# A minibinder against an actinomycete VOC domain

The target was a VOC domain-containing protein from Actinomycetes, possibly represented here by just one domain. Its binding site spanned several loops, neighbouring strands and short stretches of helix.

Target sequence: MASFIRNVSFDCADPYALAQFWSEVIGHPVHPDSAPGDTEVVIEPPQGPRLFFQAVPEVKIVKNRVHVCLQPGDRNRDAEVDRLVALGAQVFADRRTTDGDGWVVLLDPDGNEFCLTRP

The binder was a 92-residue design with three helices.

Starting sequence: GKSIEELKVEYLALAKIHRAQQQQIALDYAKRKKLSAEKYATQLAFVEASYQRAVRGIVAYAIRATLEANGIVTPKIQKRRRKRKKYLGHPQ

Structure prediction before any mutation:
């Protein structure tokens, strides 16, 4: 029997704060037992792996070699980029094309790269 | 290796570097998209908030590590504090 992906894990400065950002990104609440100051926080979507957030003192300095890739749901991709920026993401590289192709590389509040692909 | 204090100093220096990188990313984006002053200021506020969370996390780490290194243990697991106690008194 092969292994399966249990968690996508985020080492971060403030698990509760970063989890709230990702909760808004994926539209699923943090685990209801979560509180500010918790050193471990989880989001358990009904499908796919859990998002697990763990407090570490190390700061991200170099690019990640693994990153999350998102596809917009029922929302226009340009509007989704604007929504993510309003939540505190930063656009790191904007590779969108006028024909609706391409992608956007964003950073979450801790500086983790993630992508928003075409619908 | 490094002592707790040396690690704290190093992590704080790296947090400042990371803030500067994020500030530059925000500035480049504001120029490219011709953001209003208000939208640019909002992005800088996110960067500052992220920096302050990093600083607090580093300080909290150093405090915990220092206490542990000196044999002072006052840990309290917070996950169970929301469960109702069955009694105002005890025992268990």
């Amino acid at each position: 029997m092969a292994s399966f992906i249990r968690n996508v894990s985020f080492d971060c400065a403030d698990p509760y704060a970063l989890a709230q950002f990702w909760s808004e990104v994926i539209g699923h609440p943090v685990h209801p037992d979560s509180a500010p100051g918790d050193t471990e926080v989880v989001i358990e979507p009904p499908q796919g792996p859990r998002l697990f957030f763990q407090a570490v003192p190390e700061v991200k300095i170099v690019k990640n070699r693994v990153h999350v890739c998102l596809q917009p749901g029922d929302r226009n991709r340009d509007a989704e980029v604007d929504r993510l920026v309003a939540l505190g993401a930063q656009v790191f590289a904007d590779r969108r094309t006028t024909d609706g192709d391409g992608w956007v590389v964003l950073l979450d509040p801790d500086g983790n790269e993630f992508c928003l692909t075409r619908p | 290796g490094k002592s707790i204090e040396e690690l704290k100093v190093e992590y704080l220096a790296l947090a400042k570097i990371h803030r500067a990188q994020q500030q530059q990313i925000a500035l480049d984006y504001a120029k490219r998209k011709k953001l209003s002053a208000e939208k640019y200021a909002t992005q800088l506020a996110f960067v500052e908030a992220s920096y302050q969370r990093a600083v607090r996390g580093i300080v909290a780490y150093a405090i915990r590590a220092t206490l542990e290194a000196n044999g002072i243990v006052t840990p309290k697991i917070q996950k169970r504090r929301r469960k109702r106690k069955k009694y105002l008194g005890h025992p268990q």

All structures and effects were computed, with none measured by experiment. Each step made one substitution in the best design so far, called the parent.

## The target's V85–R96 stretch

For F46->L, on binder helix 2, the predicted outcome was a large loss of affinity. The phenylalanine had rested against target A86, L87 and G88, whereas leucine only grazed V85, A86 and G88. This patch probably needed the reach and broad face of the ring.

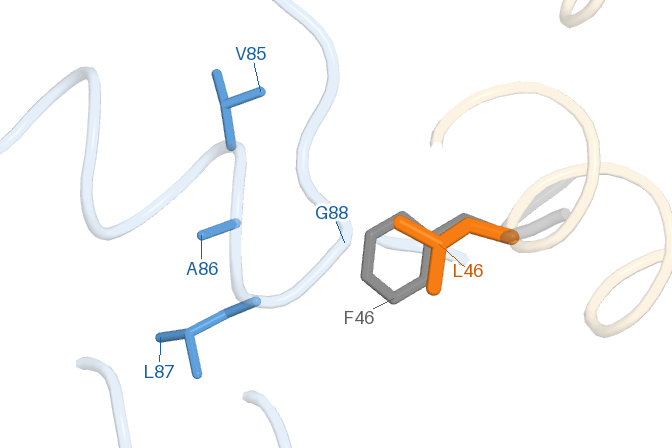
F46->L beside target V85, A86, L87 and G88, with the old side chain gray, the new one orange and target residues blue. Each close-up shows one of several predicted models, with close polar atoms joined by dashes; a bond that most other predictions lack is treated as absent in the text.

K33->E, on helix 1, seemed inconsequential for predicted binding. The lysine had formed a salt bridge with target D94 while lying near the like-charged R96, and glutamate found no lasting partner. The pose shifted, bringing binder R80 against target D38 and binder Y87 against target H31, which may have offset the lost bridge.

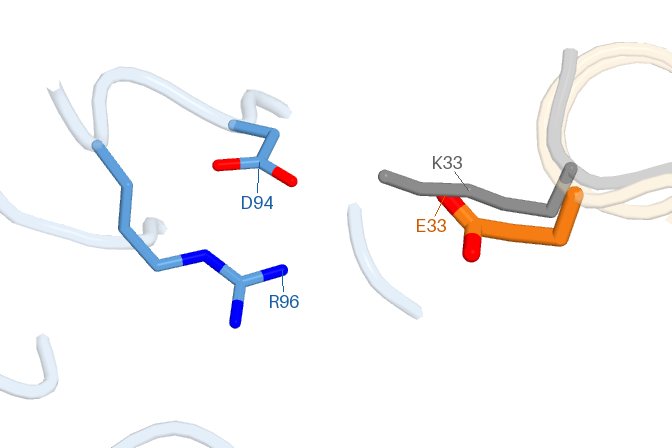
K33->E with target D94 and R96.

With I25->L, the binder was predicted to bind more loosely. On helix 1, isoleucine had touched both Q90 and F92 of a target strand, but leucine kept only Q90. Binder Q22 also lost its hydrogen bond to the target P109 backbone. The two side chains are the same size, so the position of the branch likely mattered.

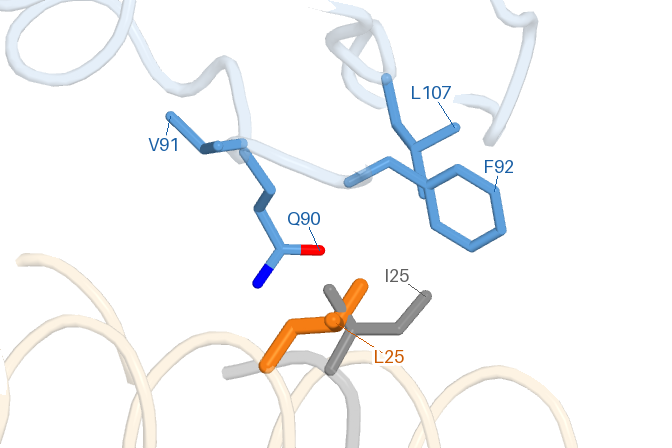
I25->L with target Q90, V91, F92 and L107.

Judged against the parent, the modelled hold of Y29->M was far looser. The tyrosine, further along helix 1, had leaned on target V91, while the flexible methionine made no stable contact. The binder moved, giving F46 new partners but parting its L14 from target I61 and its Q22 from target Q90 and P109. The V91 contact may have helped keep the helix in place.

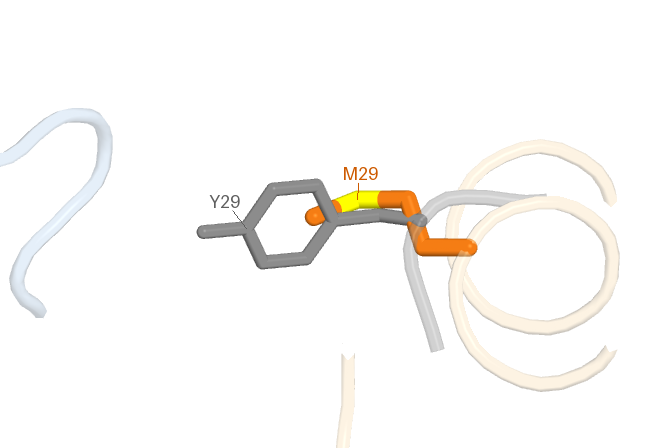
Y29->M, with the old binder laid onto the new pose and no target residue near enough to draw.

## The target's A13, V59 and H31 surroundings

Predicted binding by A54->M surpassed that of the parent. Alanine on helix 2 had scarcely reached target A13, and the longer methionine settled against it, plausibly filling a nonpolar gap. On helix 1, L14 gained contact with target V59, and H18 bonded to the target D110 backbone. This variant became the parent.

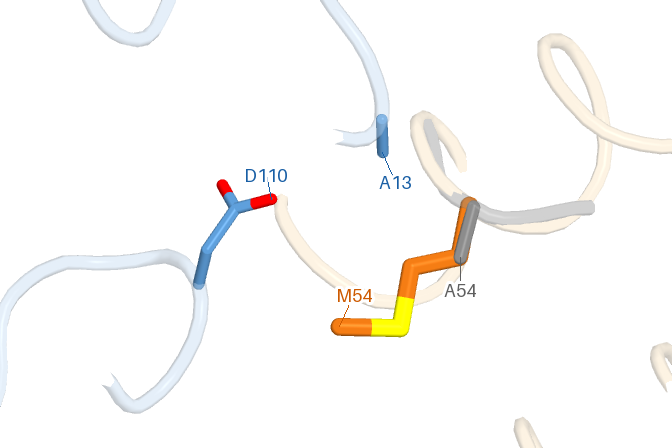
A54->M with target A13 and D110.

H18->L brought no predicted change in affinity, and the parent kept its histidine. Leucine preserved the packing on target V59 but could not form the hydrogen bond to D110. Meanwhile binder M54 reached target V59, and binder Q43 bonded to the target V85 backbone. The histidine's bond appeared to be replaceable.

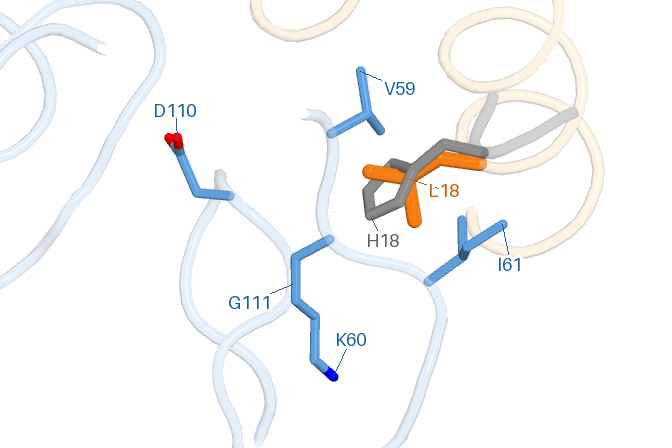
H18->L with target V59, K60, I61, D110 and G111.

Placed in the parent, Y87->W appeared neutral for modelled binding. The tyrosine, on helix 3, had lain against target H31 and made a hydrogen bond to target R50 through its own backbone. Tryptophan lay against target D33 instead, so the larger ring merely changed partners.

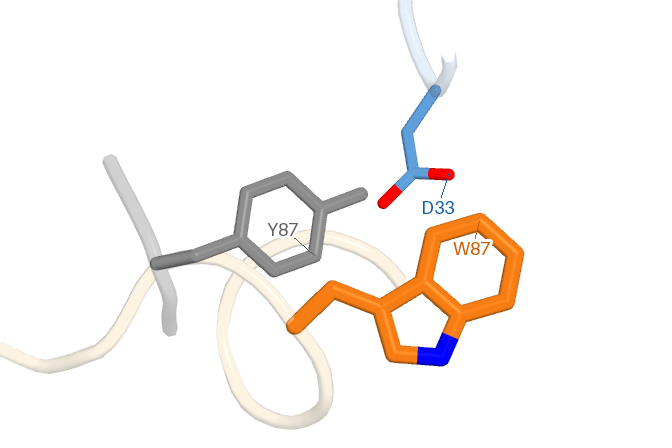
Y87->W with target D33, the old binder laid onto the new pose.

## The target's P109 and G37 loops

Once Q22->R was introduced on helix 1, the binder was expected to bind more tightly. Glutamine had contacted target Q90 and bonded to the P109 backbone. Arginine kept these contacts, packed against target L107, and added hydrogen bonds to Q90 and the D108 backbone. Its length and several donors likely suited this cluster of acceptors. Binder I17 also met target I61, while binder H18 switched its bond from target D110 to the K60 backbone. The substitution was carried forward.

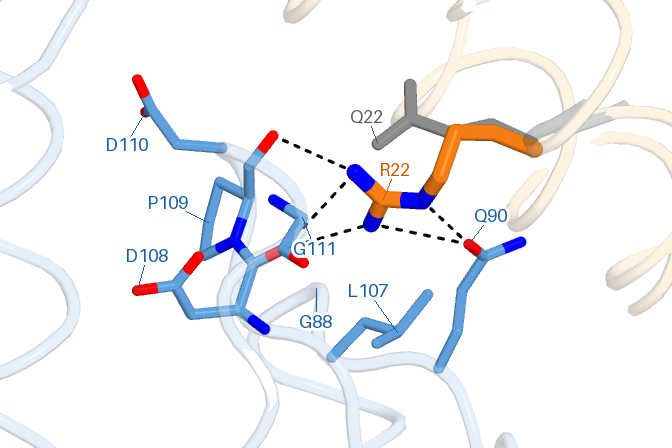
Q22->R with target G88, Q90, L107, D108, P109, D110 and G111.

The computed hold of K76->Q was firmer than the parent's. Lysine on helix 3 had lacked a consistent partner, whereas the glutamine amide bonded to the target G37 backbone. The pose shifted, and binder K79 engaged target D33 and D38 while binder Q21 bonded to the target I61 backbone. Binder R22, F46 and R53 each gave up some packing. The benefit may have come from this reseating as much as from the glutamine's own bond. This variant became the parent.

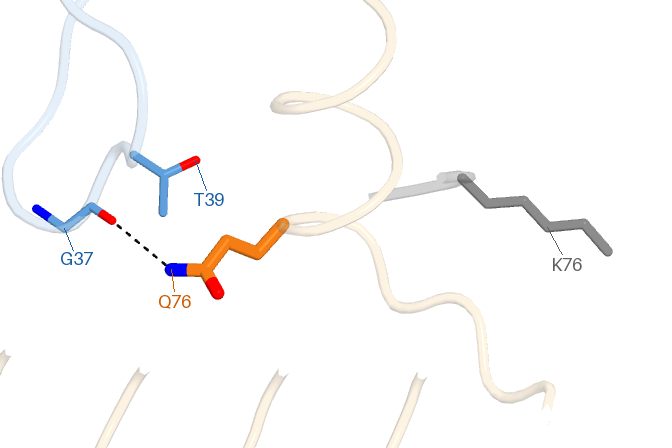
K76->Q with target G37 and T39, the old binder laid onto the new pose.

## The target's P57–I61 loop

Predicted binding by L14->K resembled that of the parent, which stayed in place. Both side chains lay against target V59 and I61 from helix 1. The hydrocarbon stem of lysine presumably stood in for leucine.

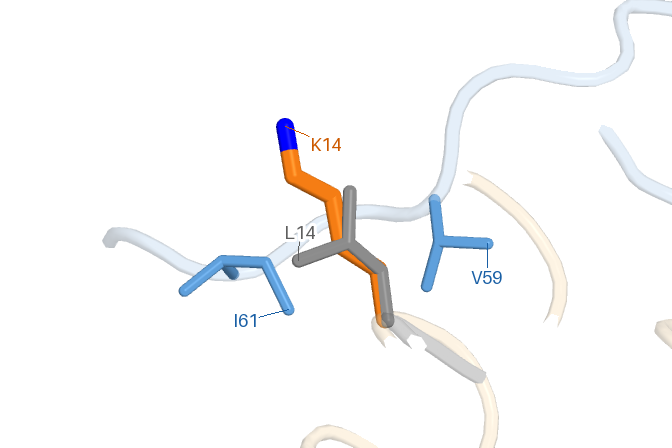
L14->K with target V59 and I61.

For I17->V, one turn along the helix, the prediction was unchanged affinity. Valine touched target I61 just as isoleucine had, suggesting that the extra carbon contributed little.

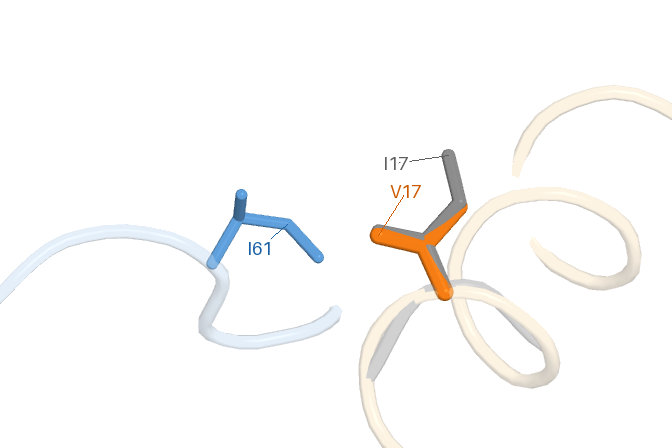
I17->V with target I61.

Y61->V, on helix 2, seemed highly unfavorable to predicted binding. Valine still touched target P57, so a lost partner did not explain the result. However, binder H18, Q21 and K79 lost their bonds to the target backbone at K60, I61 and D33. Aromatic rings pack well against proline, and this one may have steadied the wider interface.

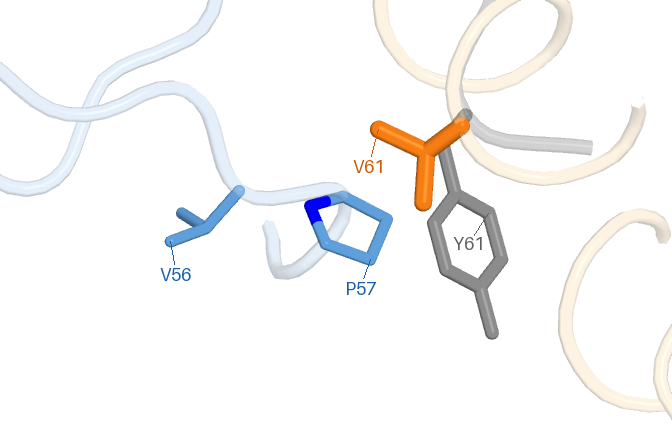
Y61->V with target V56 and P57.

## The acidic patch and the contacts of helix 1

With K83->L, the binder was predicted to bind as before. The lysine, on helix 3, had formed salt bridges with target D33 and D38, bonded to the E40 backbone and packed against E40. Leucine retained only the packing, and binder K79 and R80 each lost a contact too. Such charge pairs may have gained little over contact with water.

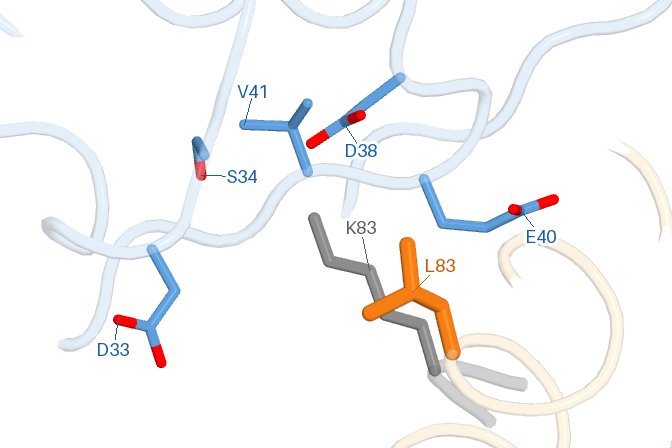
K83->L with target D33, S34, D38, E40 and V41.

Against the parent, the modelled hold of Y11->S was looser. Near the start of helix 1, tyrosine had covered target P57 and E58 and hydrogen-bonded to E58. Serine offered only a bond to the P57 backbone, and binder R80 lost its salt bridge with target E40. New packing elsewhere, including binder L7 on target P57, apparently could not replace the ring.

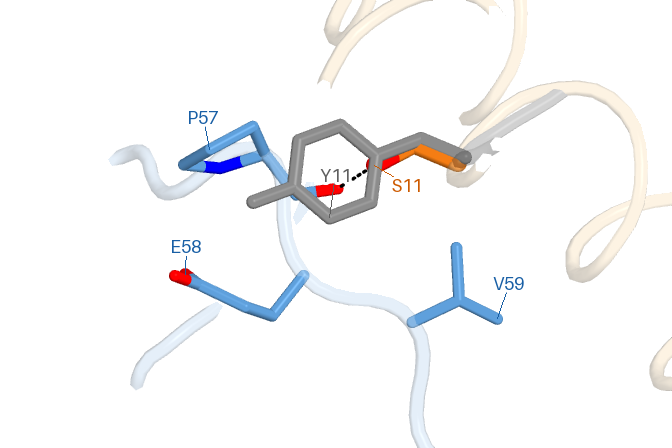
Y11->S with target P57, E58 and V59.

Computed binding by Y29->I was similar to the parent's, and the tyrosine stayed. Isoleucine maintained the contact with target V91, although binder K83 lost its bridge to target D33. Methionine had missed V91 in an earlier parent, so keeping that contact seemed more important than having a ring.

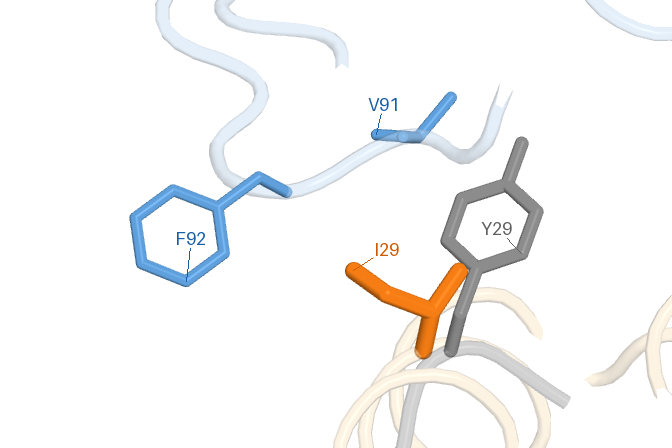
Y29->I with target V91 and F92.

For A15->G, a large loss of affinity was predicted. Alanine had only brushed target V59, and glycine made no lasting contact. The pose changed, and binder Y11 and L14 lost their packing on the target P57–I61 loop, where binder K2 now met P57 and E58. So light a contact hardly explained the loss, but glycine favors helices poorly and may have unsettled helix 1.

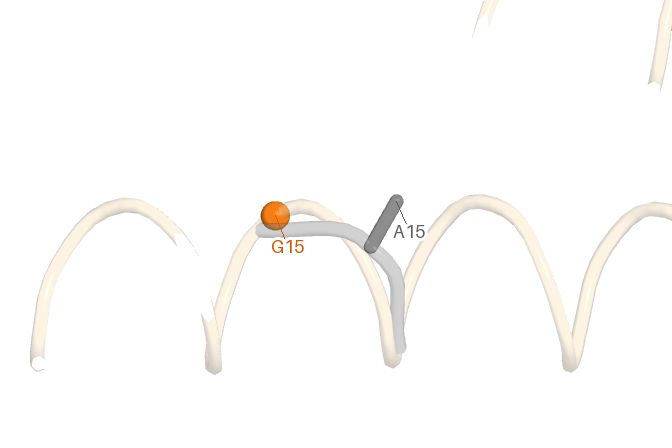
A15->G, with the old binder laid onto the new pose and no target residue near enough to draw.

## What the target wanted

The best design carried A54->M + Q22->R + K76->Q. It was predicted to bind far better than the starting design, with a confidently modelled interface.

Final sequence: GKSIEELKVEYLALAKIHRAQRQQIALDYAKRKKLSAEKYATQLAFVEASYQRMVRGIVAYAIRATLEANGIVTPQIQKRRRKRKKYLGHPQ

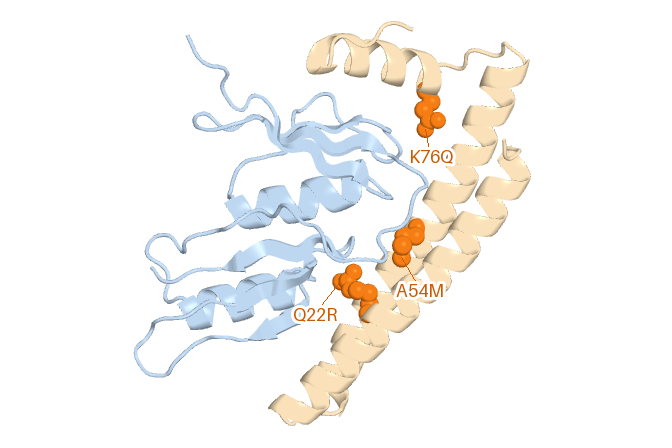
The final complex, with the target pale blue, the binder pale orange and the side chains changed from the start as orange spheres.

The predictions favored aromatic rings at binder positions 11 and 61 against target P57, and at 46 against target L87 and G88. Along the target strand, they favored isoleucine at binder 25 to reach F92, and tyrosine or isoleucine at 29 to meet V91. They also favored methionine at binder 54 against target A13, arginine at 22 for target Q90 and the D108–P109 backbone, and glutamine at 76 for the target G37 backbone.

Binder positions 14, 17, 18 and 87 tolerated the alternatives tried, and the salt bridges from K33 and K83 were each dispensable in the models. The predictions argued against replacing the rings at binder 11, 46 or 61 with small or aliphatic side chains, and against leucine at 25, methionine at 29 and glycine at 15.